# Designing a nanobody against a Dyella DUF2188 protein

The target is a DUF2188 domain-containing protein from unclassified Dyella, possibly just one domain of it: MLIIDIPFAPDRGAHWTIAIGRERRRSFASRQDAIQFAADEAERIQRIENRSVVINIEGADGLWRPFRTSLESIT

The starting binder is a nanobody, numbered sequentially along its chain: QVQLQESGGGLVQAGGSLRLSCAASGTISGIPMTGWYRQAPGKEREFVAAIFKTGRIRYADSVKGRFTISRDNAKNTVYLQMNSLKPEDTAVYYCAVFKEKANGFDVETYWGQGTQVTVSS

Backbone model:
């Protein structure tokens, strides 16, 4: 099972940086773009690699919430 | 829009303490998250500490146990107490506020002008 964490606030360089596994990192100037990429990548990984992906999103209240579905479920 | 003004920076010897303040103007009622970032010469701006309006707090590992963030809602002010300062803490410290946009996914970011902190060895 692969986990992608998306924080509420940016990290390095005032960007939202997400890690996909141990080797891939992507940085985004907006949180919405980070979330969109994670959702698209999760669908690709599930379809092509038959691996479960969980997208954890830190909410405005500071709580992390897991999502396992398409972008429509997230957006 | 939110305008942010930092104060409390300066020169301090290693092992010393400083308290930074960030006064917010305008309407900040309901701002979900307020925090501090820093940028050392030649490096990217990095996360230091944040406090959610719910009271949840997050620290960067490099400052945990030495720095304390707090928020005074009545004064619309956020503080960063910095203890046991090290030369590697030398940076411009930026106050930031983060507001969730109506779609619930994007985040608006507002930055202060920064305050210099210099820790001499």

Every structure and outcome here is a computer prediction, not a laboratory measurement.

## The loops around target Phe8 and Asp61

Which way does predicted binding move with the CDR3 mutations Phe98Tyr and Asp106Glu? It deteriorates sharply against the reference, the best design so far, which for now is the starting nanobody. Phe98 lies against target Phe8, Ala9 and Pro10, but tyrosine loses Phe8. Glu106 still meets target Gln32 but lacks aspartate's hydrogen bond to the Arg31 backbone. The added hydroxyl may suit the nonpolar patch poorly, though the two mutations cannot be separated.

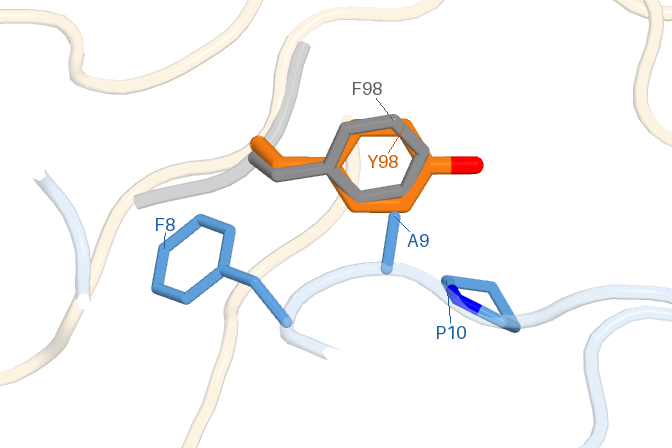
Phe98Tyr beside target Phe8, Ala9 and Pro10, with the old side chain gray, the new one orange and target residues blue. In every panel, a dashed line is a polar contact in that particular model; the text goes by what most predictions agree on, which may be fewer bonds.

What happens to predicted affinity with Phe52Val and Arg56Gly in CDR2 and Glu100Met in CDR3? It falls. Phe52 spans target Phe8, Glu58 and Ala60 to Gly62, whereas valine reaches only Asp61. Gly56 gives up arginine's contact with target Gly62 and Leu63, while Met100 still meets Phe8. Shrinking both CDR2 side chains probably leaves this surface poorly covered.

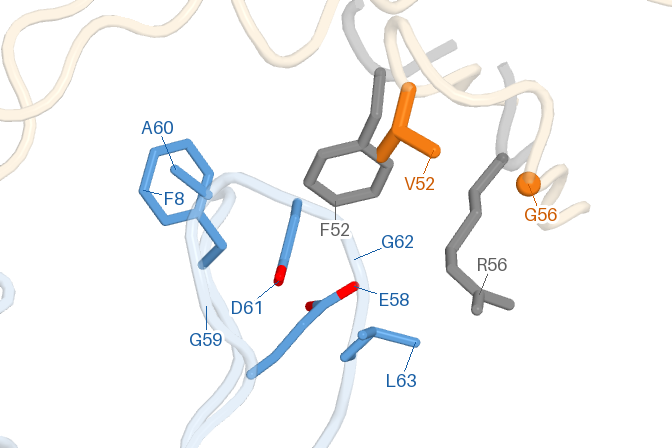
Phe52Val and Arg56Gly with target Phe8 and Glu58 to Leu63.

Is the CDR2 candidate Thr54Asn predicted to be the better binder? No, it is comparable, and the reference stays. Both small polar side chains rest against target Asp61 and hydrogen-bond to its backbone.

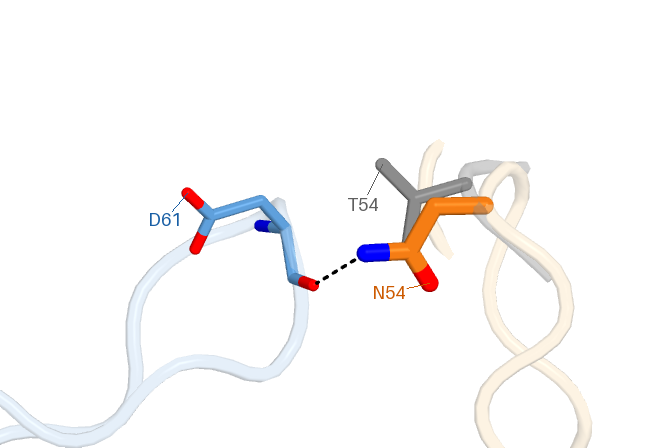
Thr54Asn beside target Asp61.

How does modelled binding respond to Arg58Gln, Phe98Tyr and Glu100Arg? It deteriorates greatly, and the nanobody has no reliable placement. In the reference, Arg58 of CDR2 forms a salt bridge with target Glu58, which neutral glutamine cannot make. The other mutations alter two neighbors of target Phe8, one by reversing its charge, so any of the three could matter.

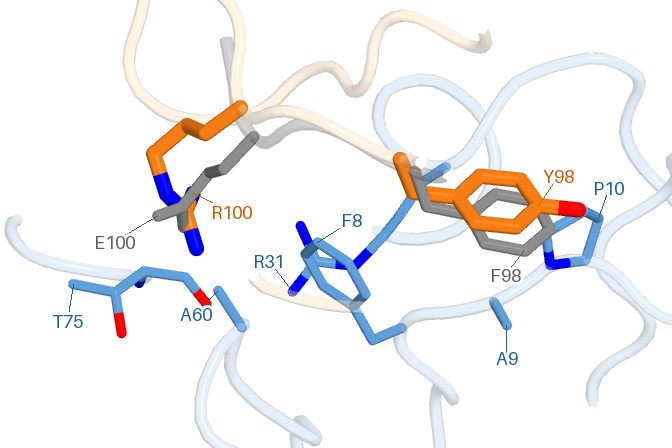
Phe98Tyr and Glu100Arg with target Phe8 to Pro10, Arg31, Ala60 and Thr75.

## CDR3 and the target's helical surface

What does Thr109Val, late in CDR3, do to computed affinity? It lowers it. Valine swaps threonine's hydroxyl for a methyl group, yet both residues merely graze target Trp16. The contacts do not explain the decline.

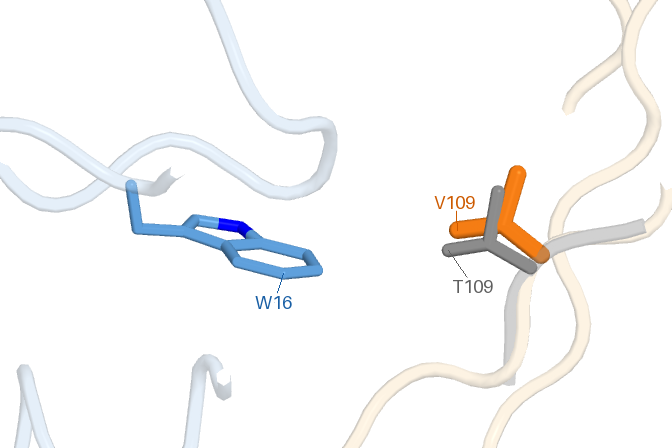
Thr109Val near target Trp16.

Do Phe52Lys, Thr54Arg and Asp106Tyr give a better predicted binder? No, a much worse one, whose position on the target is uncertain. Positive charges near target Glu58 and Asp61 might look attractive, but Phe52 offers a broad nonpolar face and Thr54 bonds to backbone. Long charged side chains may fit poorly there, and the bulky tyrosine replacing aspartate beside target Gln32 could also contribute.

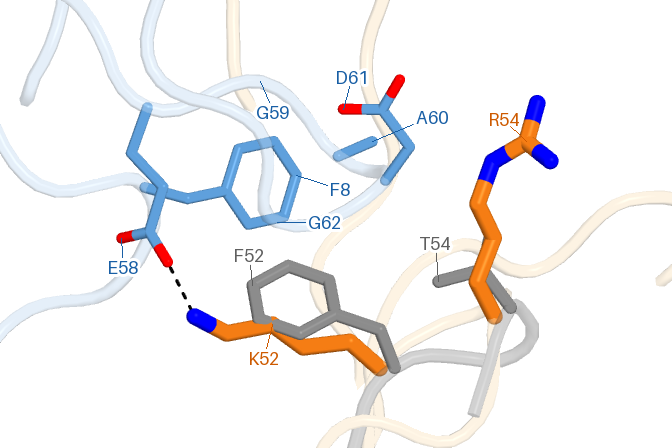
Phe52Lys and Thr54Arg with target Phe8 and Glu58 to Gly62.

In which direction do Phe52Asn, Phe105Glu and Asp106His shift predicted binding? Steeply downward, with no dependable binding arrangement. Besides Phe52, this candidate removes the ring of Phe105, which lies against target Ile35, Ile74 and Thr75, and it replaces the aspartate bonded to target Arg31. Making both aromatic positions polar plausibly sacrifices too much hydrophobic contact.

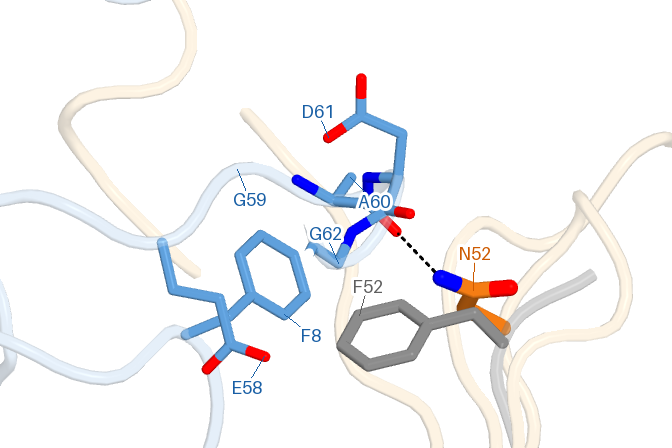
Phe52Asn with target Phe8 and Glu58 to Gly62.

What happens to expected affinity with Phe105Lys alone? It holds steady. Lysine keeps the backbone hydrogen bond to target Arg31 and the contacts with Ile35 and Thr75, trading Ile74 for Gln32. Its long carbon stem may stand in for part of the ring.

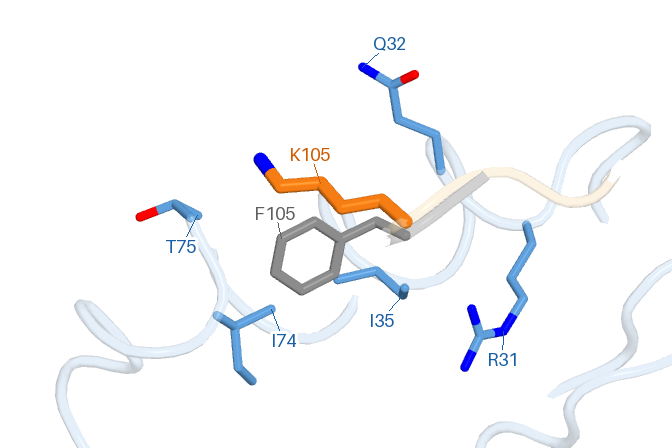
Phe105Lys with target Arg31, Gln32, Ile35, Ile74 and Thr75.

Is Asp106Gly predicted to bind better? No, about equally. Glycine loses the hydrogen bond to the target Arg31 backbone and only brushes Gln32. That bond appears dispensable, which shifts suspicion in the first candidate toward Phe98Tyr, although glutamate could carry its own cost.

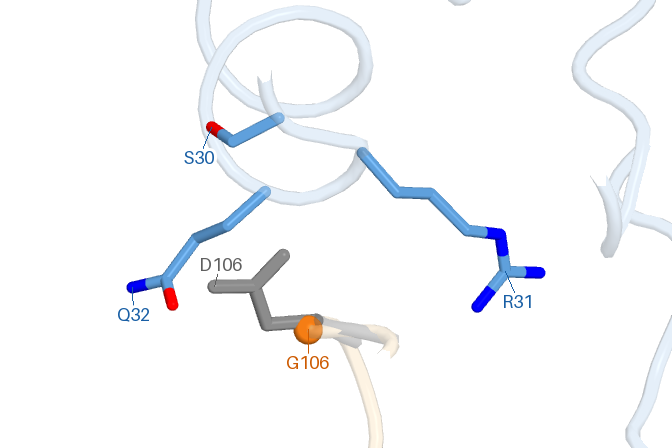
Asp106Gly near target Ser30, Arg31 and Gln32.

Where does modelled binding go with Phe98Trp, Asn103Phe and Phe105Met, all in CDR3? Far down, and the model cannot settle on a complex. Tryptophan may crowd the site beside target Phe8 to Pro10, and phenylalanine cannot reproduce Asn103's hydrogen bond to target Gln32. Since position 105 accepts lysine, methionine seems the least likely cause.

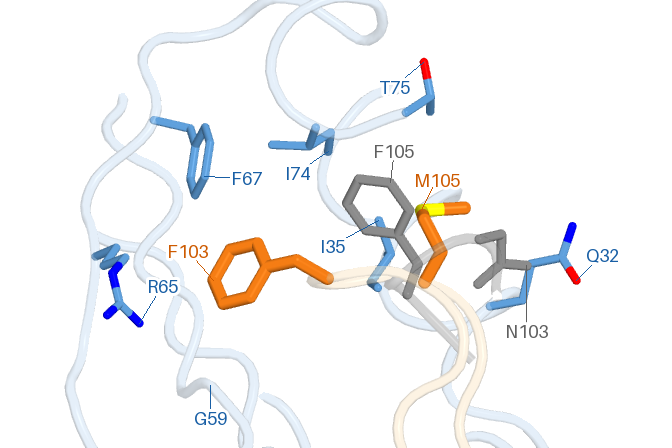
Phe105Met and Asn103Phe with target residues including Gln32, Ile35, Phe67 and Ile74.

## The surface around target Glu58 and Ala60

How does predicted affinity change with Arg58Ser and Asn103Tyr? It falls. Neither new residue keeps a stable contact, so the salt bridge to target Glu58 and the hydrogen bond to target Gln32 both disappear. Elsewhere, binder Lys53 gains a backbone bond to target Ala60, while binder Pro32 and Phe52 lose target Phe8. The missing polar links are plausible causes, but neither is tested alone.

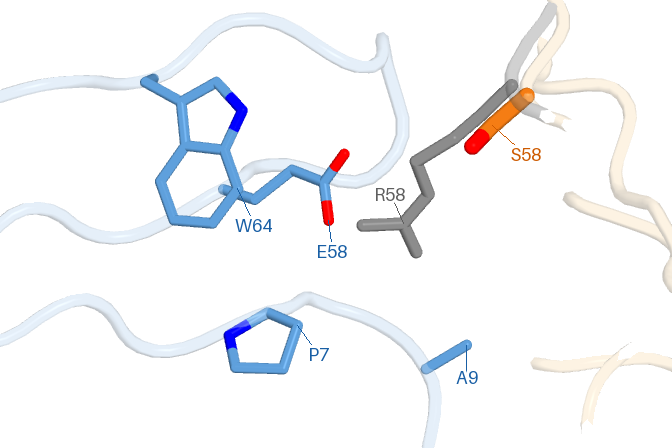
Arg58Ser with target Pro7, Ala9, Glu58 and Trp64.

Is the candidate with Lys53Ser, Gly104Ile and Val107Ile predicted to bind better? Yes, and it becomes the reference. Lys53 in CDR2 has no lasting target contact, whereas serine hydrogen-bonds to the backbone of target Ala60 and Asp61. In CDR3, Ile107 keeps valine's partners, target Phe8, Trp16 and Arg31, and may fill that site more fully. Ile104, like glycine, only skims Arg31.

Binder Glu100 also gains a bond to the target Ala60 backbone and Phe105 reaches target Ile57, although binder Pro32 and Phe52 lose Phe8. The new hydrogen bonds offer an explanation, but the credit belongs to the three mutations together.

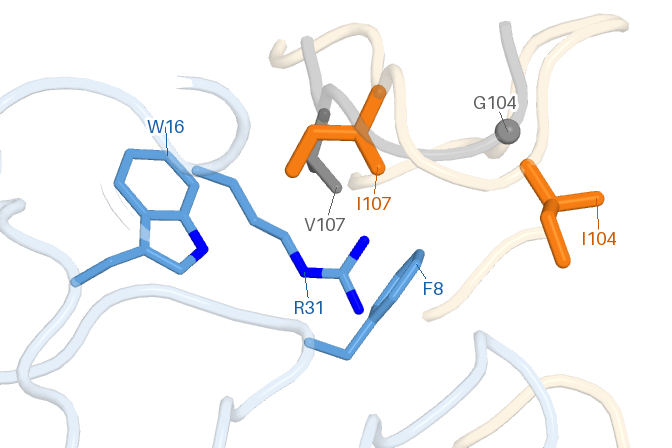
Val107Ile and Gly104Ile with target Phe8, Trp16 and Arg31.

Does Ile104Val move computed binding up or down? Neither, so isoleucine stays. A glancing contact with target Arg31 becomes a hydrogen bond from the binder's backbone, with no net benefit. Either branched side chain appears acceptable.

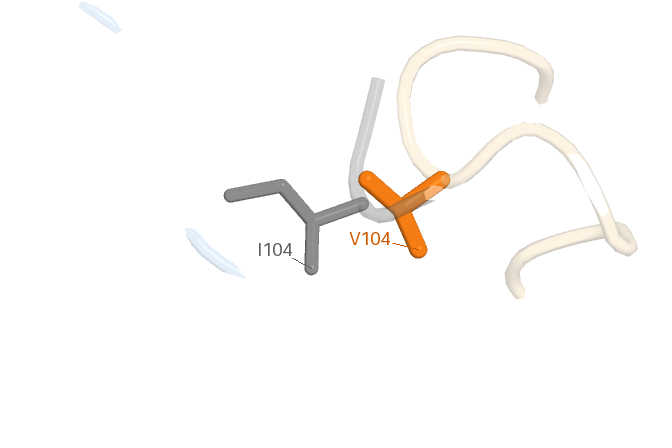
Ile104Val, with no target residue close enough to be drawn.

What becomes of predicted affinity with Phe52Met, Thr54Ala and Phe105Leu? It holds steady. Met52 loses target Glu58 but still covers Ala60 to Gly62, and Ala54 touches target Asp61 without a hydrogen bond. Leu105 keeps target Ile35 and Ile74 and adds Leu71, giving up Ile57, Phe67 and Thr75, while binder Ile104 picks up Ile57. Nonpolar side chains of sufficient reach can apparently replace both rings.

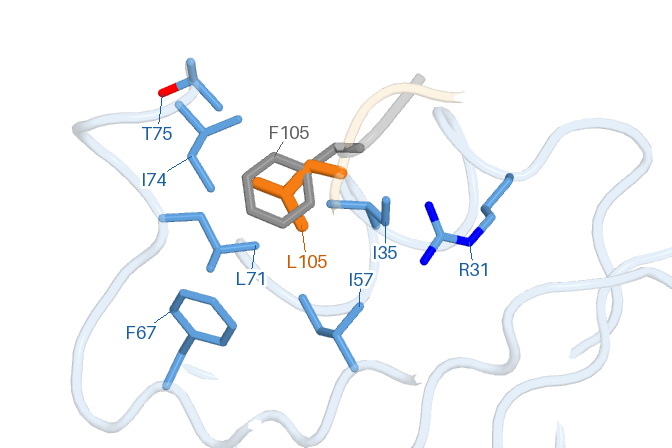
Phe105Leu with target residues including Ile35, Ile57, Phe67, Leu71 and Ile74.

Do Lys99Arg, Glu100Trp and Phe105Leu make a better predicted binder? No, a far worse one. Arg99 loses lysine's faint contact with target Phe8. Trp100 still meets target Phe8 and Ala60 but lacks glutamate's bond to the Ala60 backbone, and Leu105 leaves its hydrophobic partners for target Gln32. Leucine is tolerated in the previous candidate, so the mutations at 99 and 100 may be displacing CDR3.

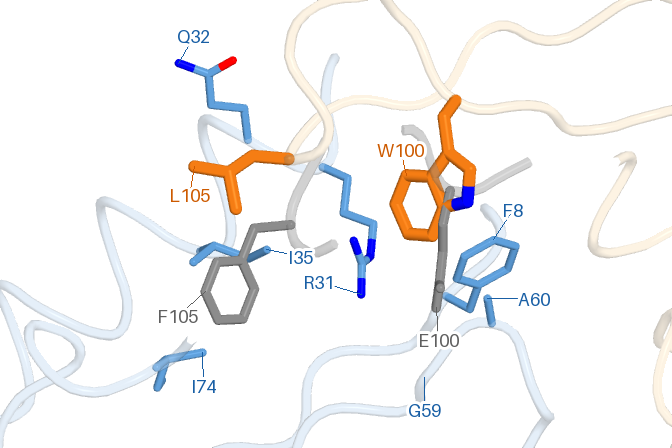
Phe105Leu and Glu100Trp with target residues including Phe8, Gln32, Ile35 and Ala60.

## CDR2 at target Asp61 and the flanks of CDR3

Which way do Ser53Asp, Arg56Gly and Asp106Glu take modelled binding? Downward. Asp53 loses serine's hydrogen bonds to target Ala60 and Asp61, perhaps because Asp61 repels it. Gly56 again gives up target Gly62 and Leu63. Glu106 sits more closely against target Gln32, but that evidently does not rescue the combination.

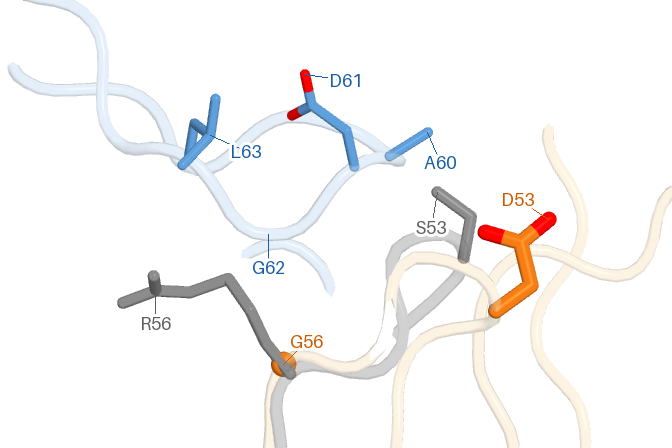
Ser53Asp and Arg56Gly with target Ala60 to Leu63.

What happens to expected affinity with Thr54Tyr, Arg58Asn and Phe98Trp? It drops heavily, leaving no trustworthy model of the complex. The candidate puts a large ring where threonine bonds to target Asp61, removes the charge that pairs with target Glu58, and enlarges the residue facing target Phe8 to Pro10. Crowding and the lost salt bridge could both contribute.

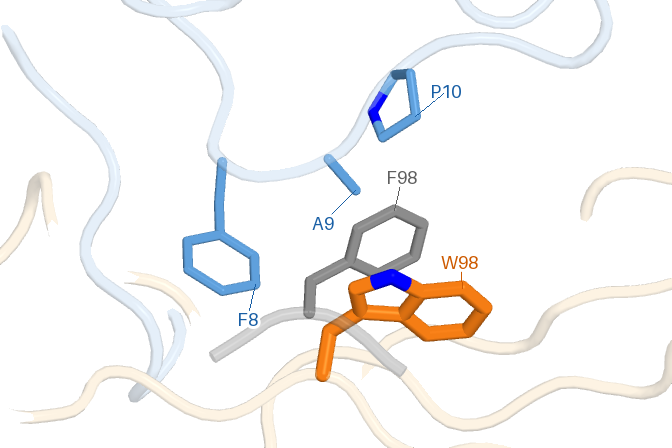
Phe98Trp beside target Phe8, Ala9 and Pro10.

Is Thr54Asn predicted to give the better binder in the present reference? Yes, and it is carried forward. Asparagine makes the same contacts with target Asp61 as threonine. The gains lie elsewhere: binder Glu44 forms a salt bridge with target Arg12, Ser53 settles against target Ala60, and Ile104 reaches target Ile57. The mutation is neutral in the starting nanobody, so its value may depend on the adopted mutations, perhaps neighboring Ser53.

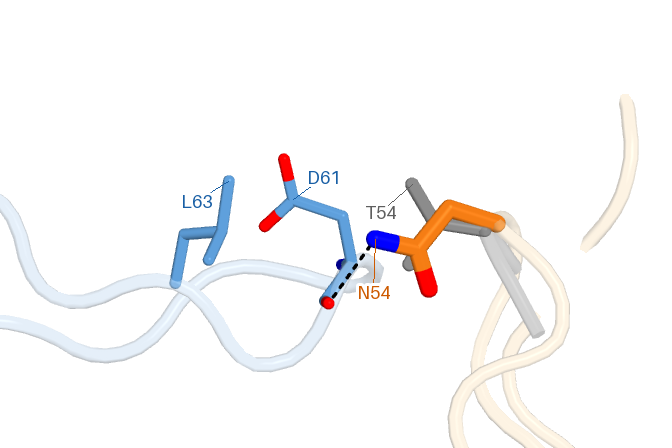
Thr54Asn with target Asp61 and Leu63.

How does predicted binding shift with Lys99Ile and Asp106Gln? It improves, and both mutations join the reference. Before and after, position 99 only grazes target Phe8 and position 106 only grazes target Arg31. Ile31 and Met33 in the binder's CDR1 gain contact with target Ala60, while Ser53 loses its close fit there. Removing two charges may alter how the loops sit, but the mutated residues' own contacts do not explain the gain.

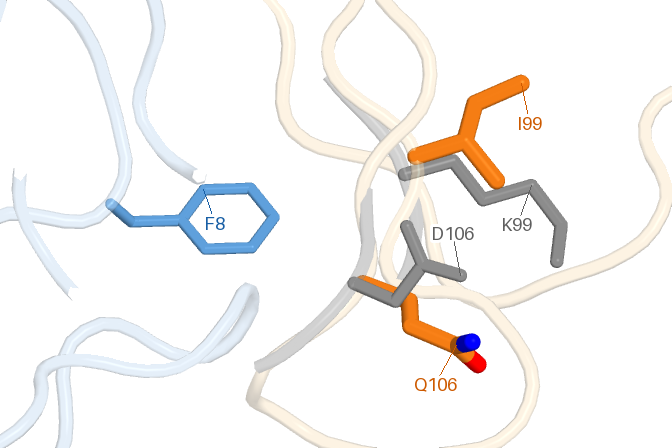
Lys99Ile and Asp106Gln with target Phe8.

## The whole interface

The best design carries Lys53Ser, Thr54Asn, Lys99Ile, Gly104Ile, Asp106Gln and Val107Ile. It is predicted to bind far better than the starting nanobody, with a confidently modelled interface.

Its sequence is: QVQLQESGGGLVQAGGSLRLSCAASGTISGIPMTGWYRQAPGKEREFVAAIFSNGRIRYADSVKGRFTISRDNAKNTVYLQMNSLKPEDTAVYYCAVFIEKANIFQIETYWGQGTQVTVSS

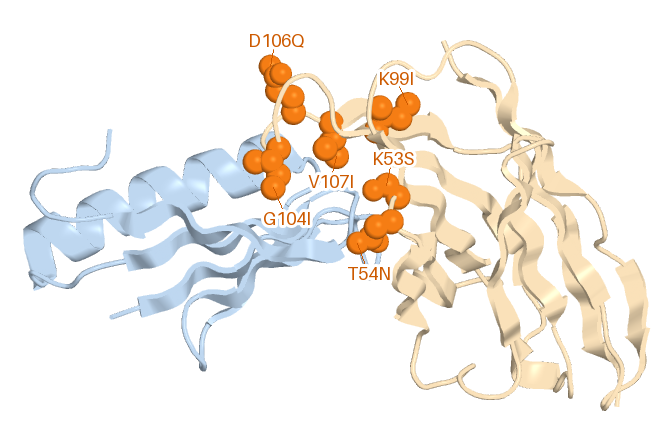
The final complex, with the target pale blue, the binder pale orange and side chains that differ from the start as orange spheres.

The predictions favor nonpolar cover around target Phe8, supplied by binder Met33, Phe98 and Ile107. They also favor a branched hydrophobic residue at 104, which finally meets target Ile57 to Gly59, Arg65 and Phe67. Position 105, facing target Ile35, is more forgiving and accepts phenylalanine, leucine or lysine, depending on context. Binder Tyr37 and Arg45 bond to the backbone of target Pro10 and Gly13, though neither is varied.

Along target Glu58 to Leu63, the predictions favor phenylalanine or methionine at binder position 52, small neutral polar residues at 53 and 54, and arginines at 56 and 58, the latter pairing with target Glu58. Binder Glu100 adds a bond to the Ala60 backbone. At the margins, the preferred design has uncharged residues at 99 and 106 and keeps Thr109.

The substitutions to avoid, by these predictions, are larger rings at 98, short or polar residues at 52, aspartate at 53, bulky residues at 54, and replacements of Arg56, Arg58, Glu100 or Asn103. All appear only in combinations, so these warnings are less certain than the one against Thr109Val, which lowers predicted affinity by itself.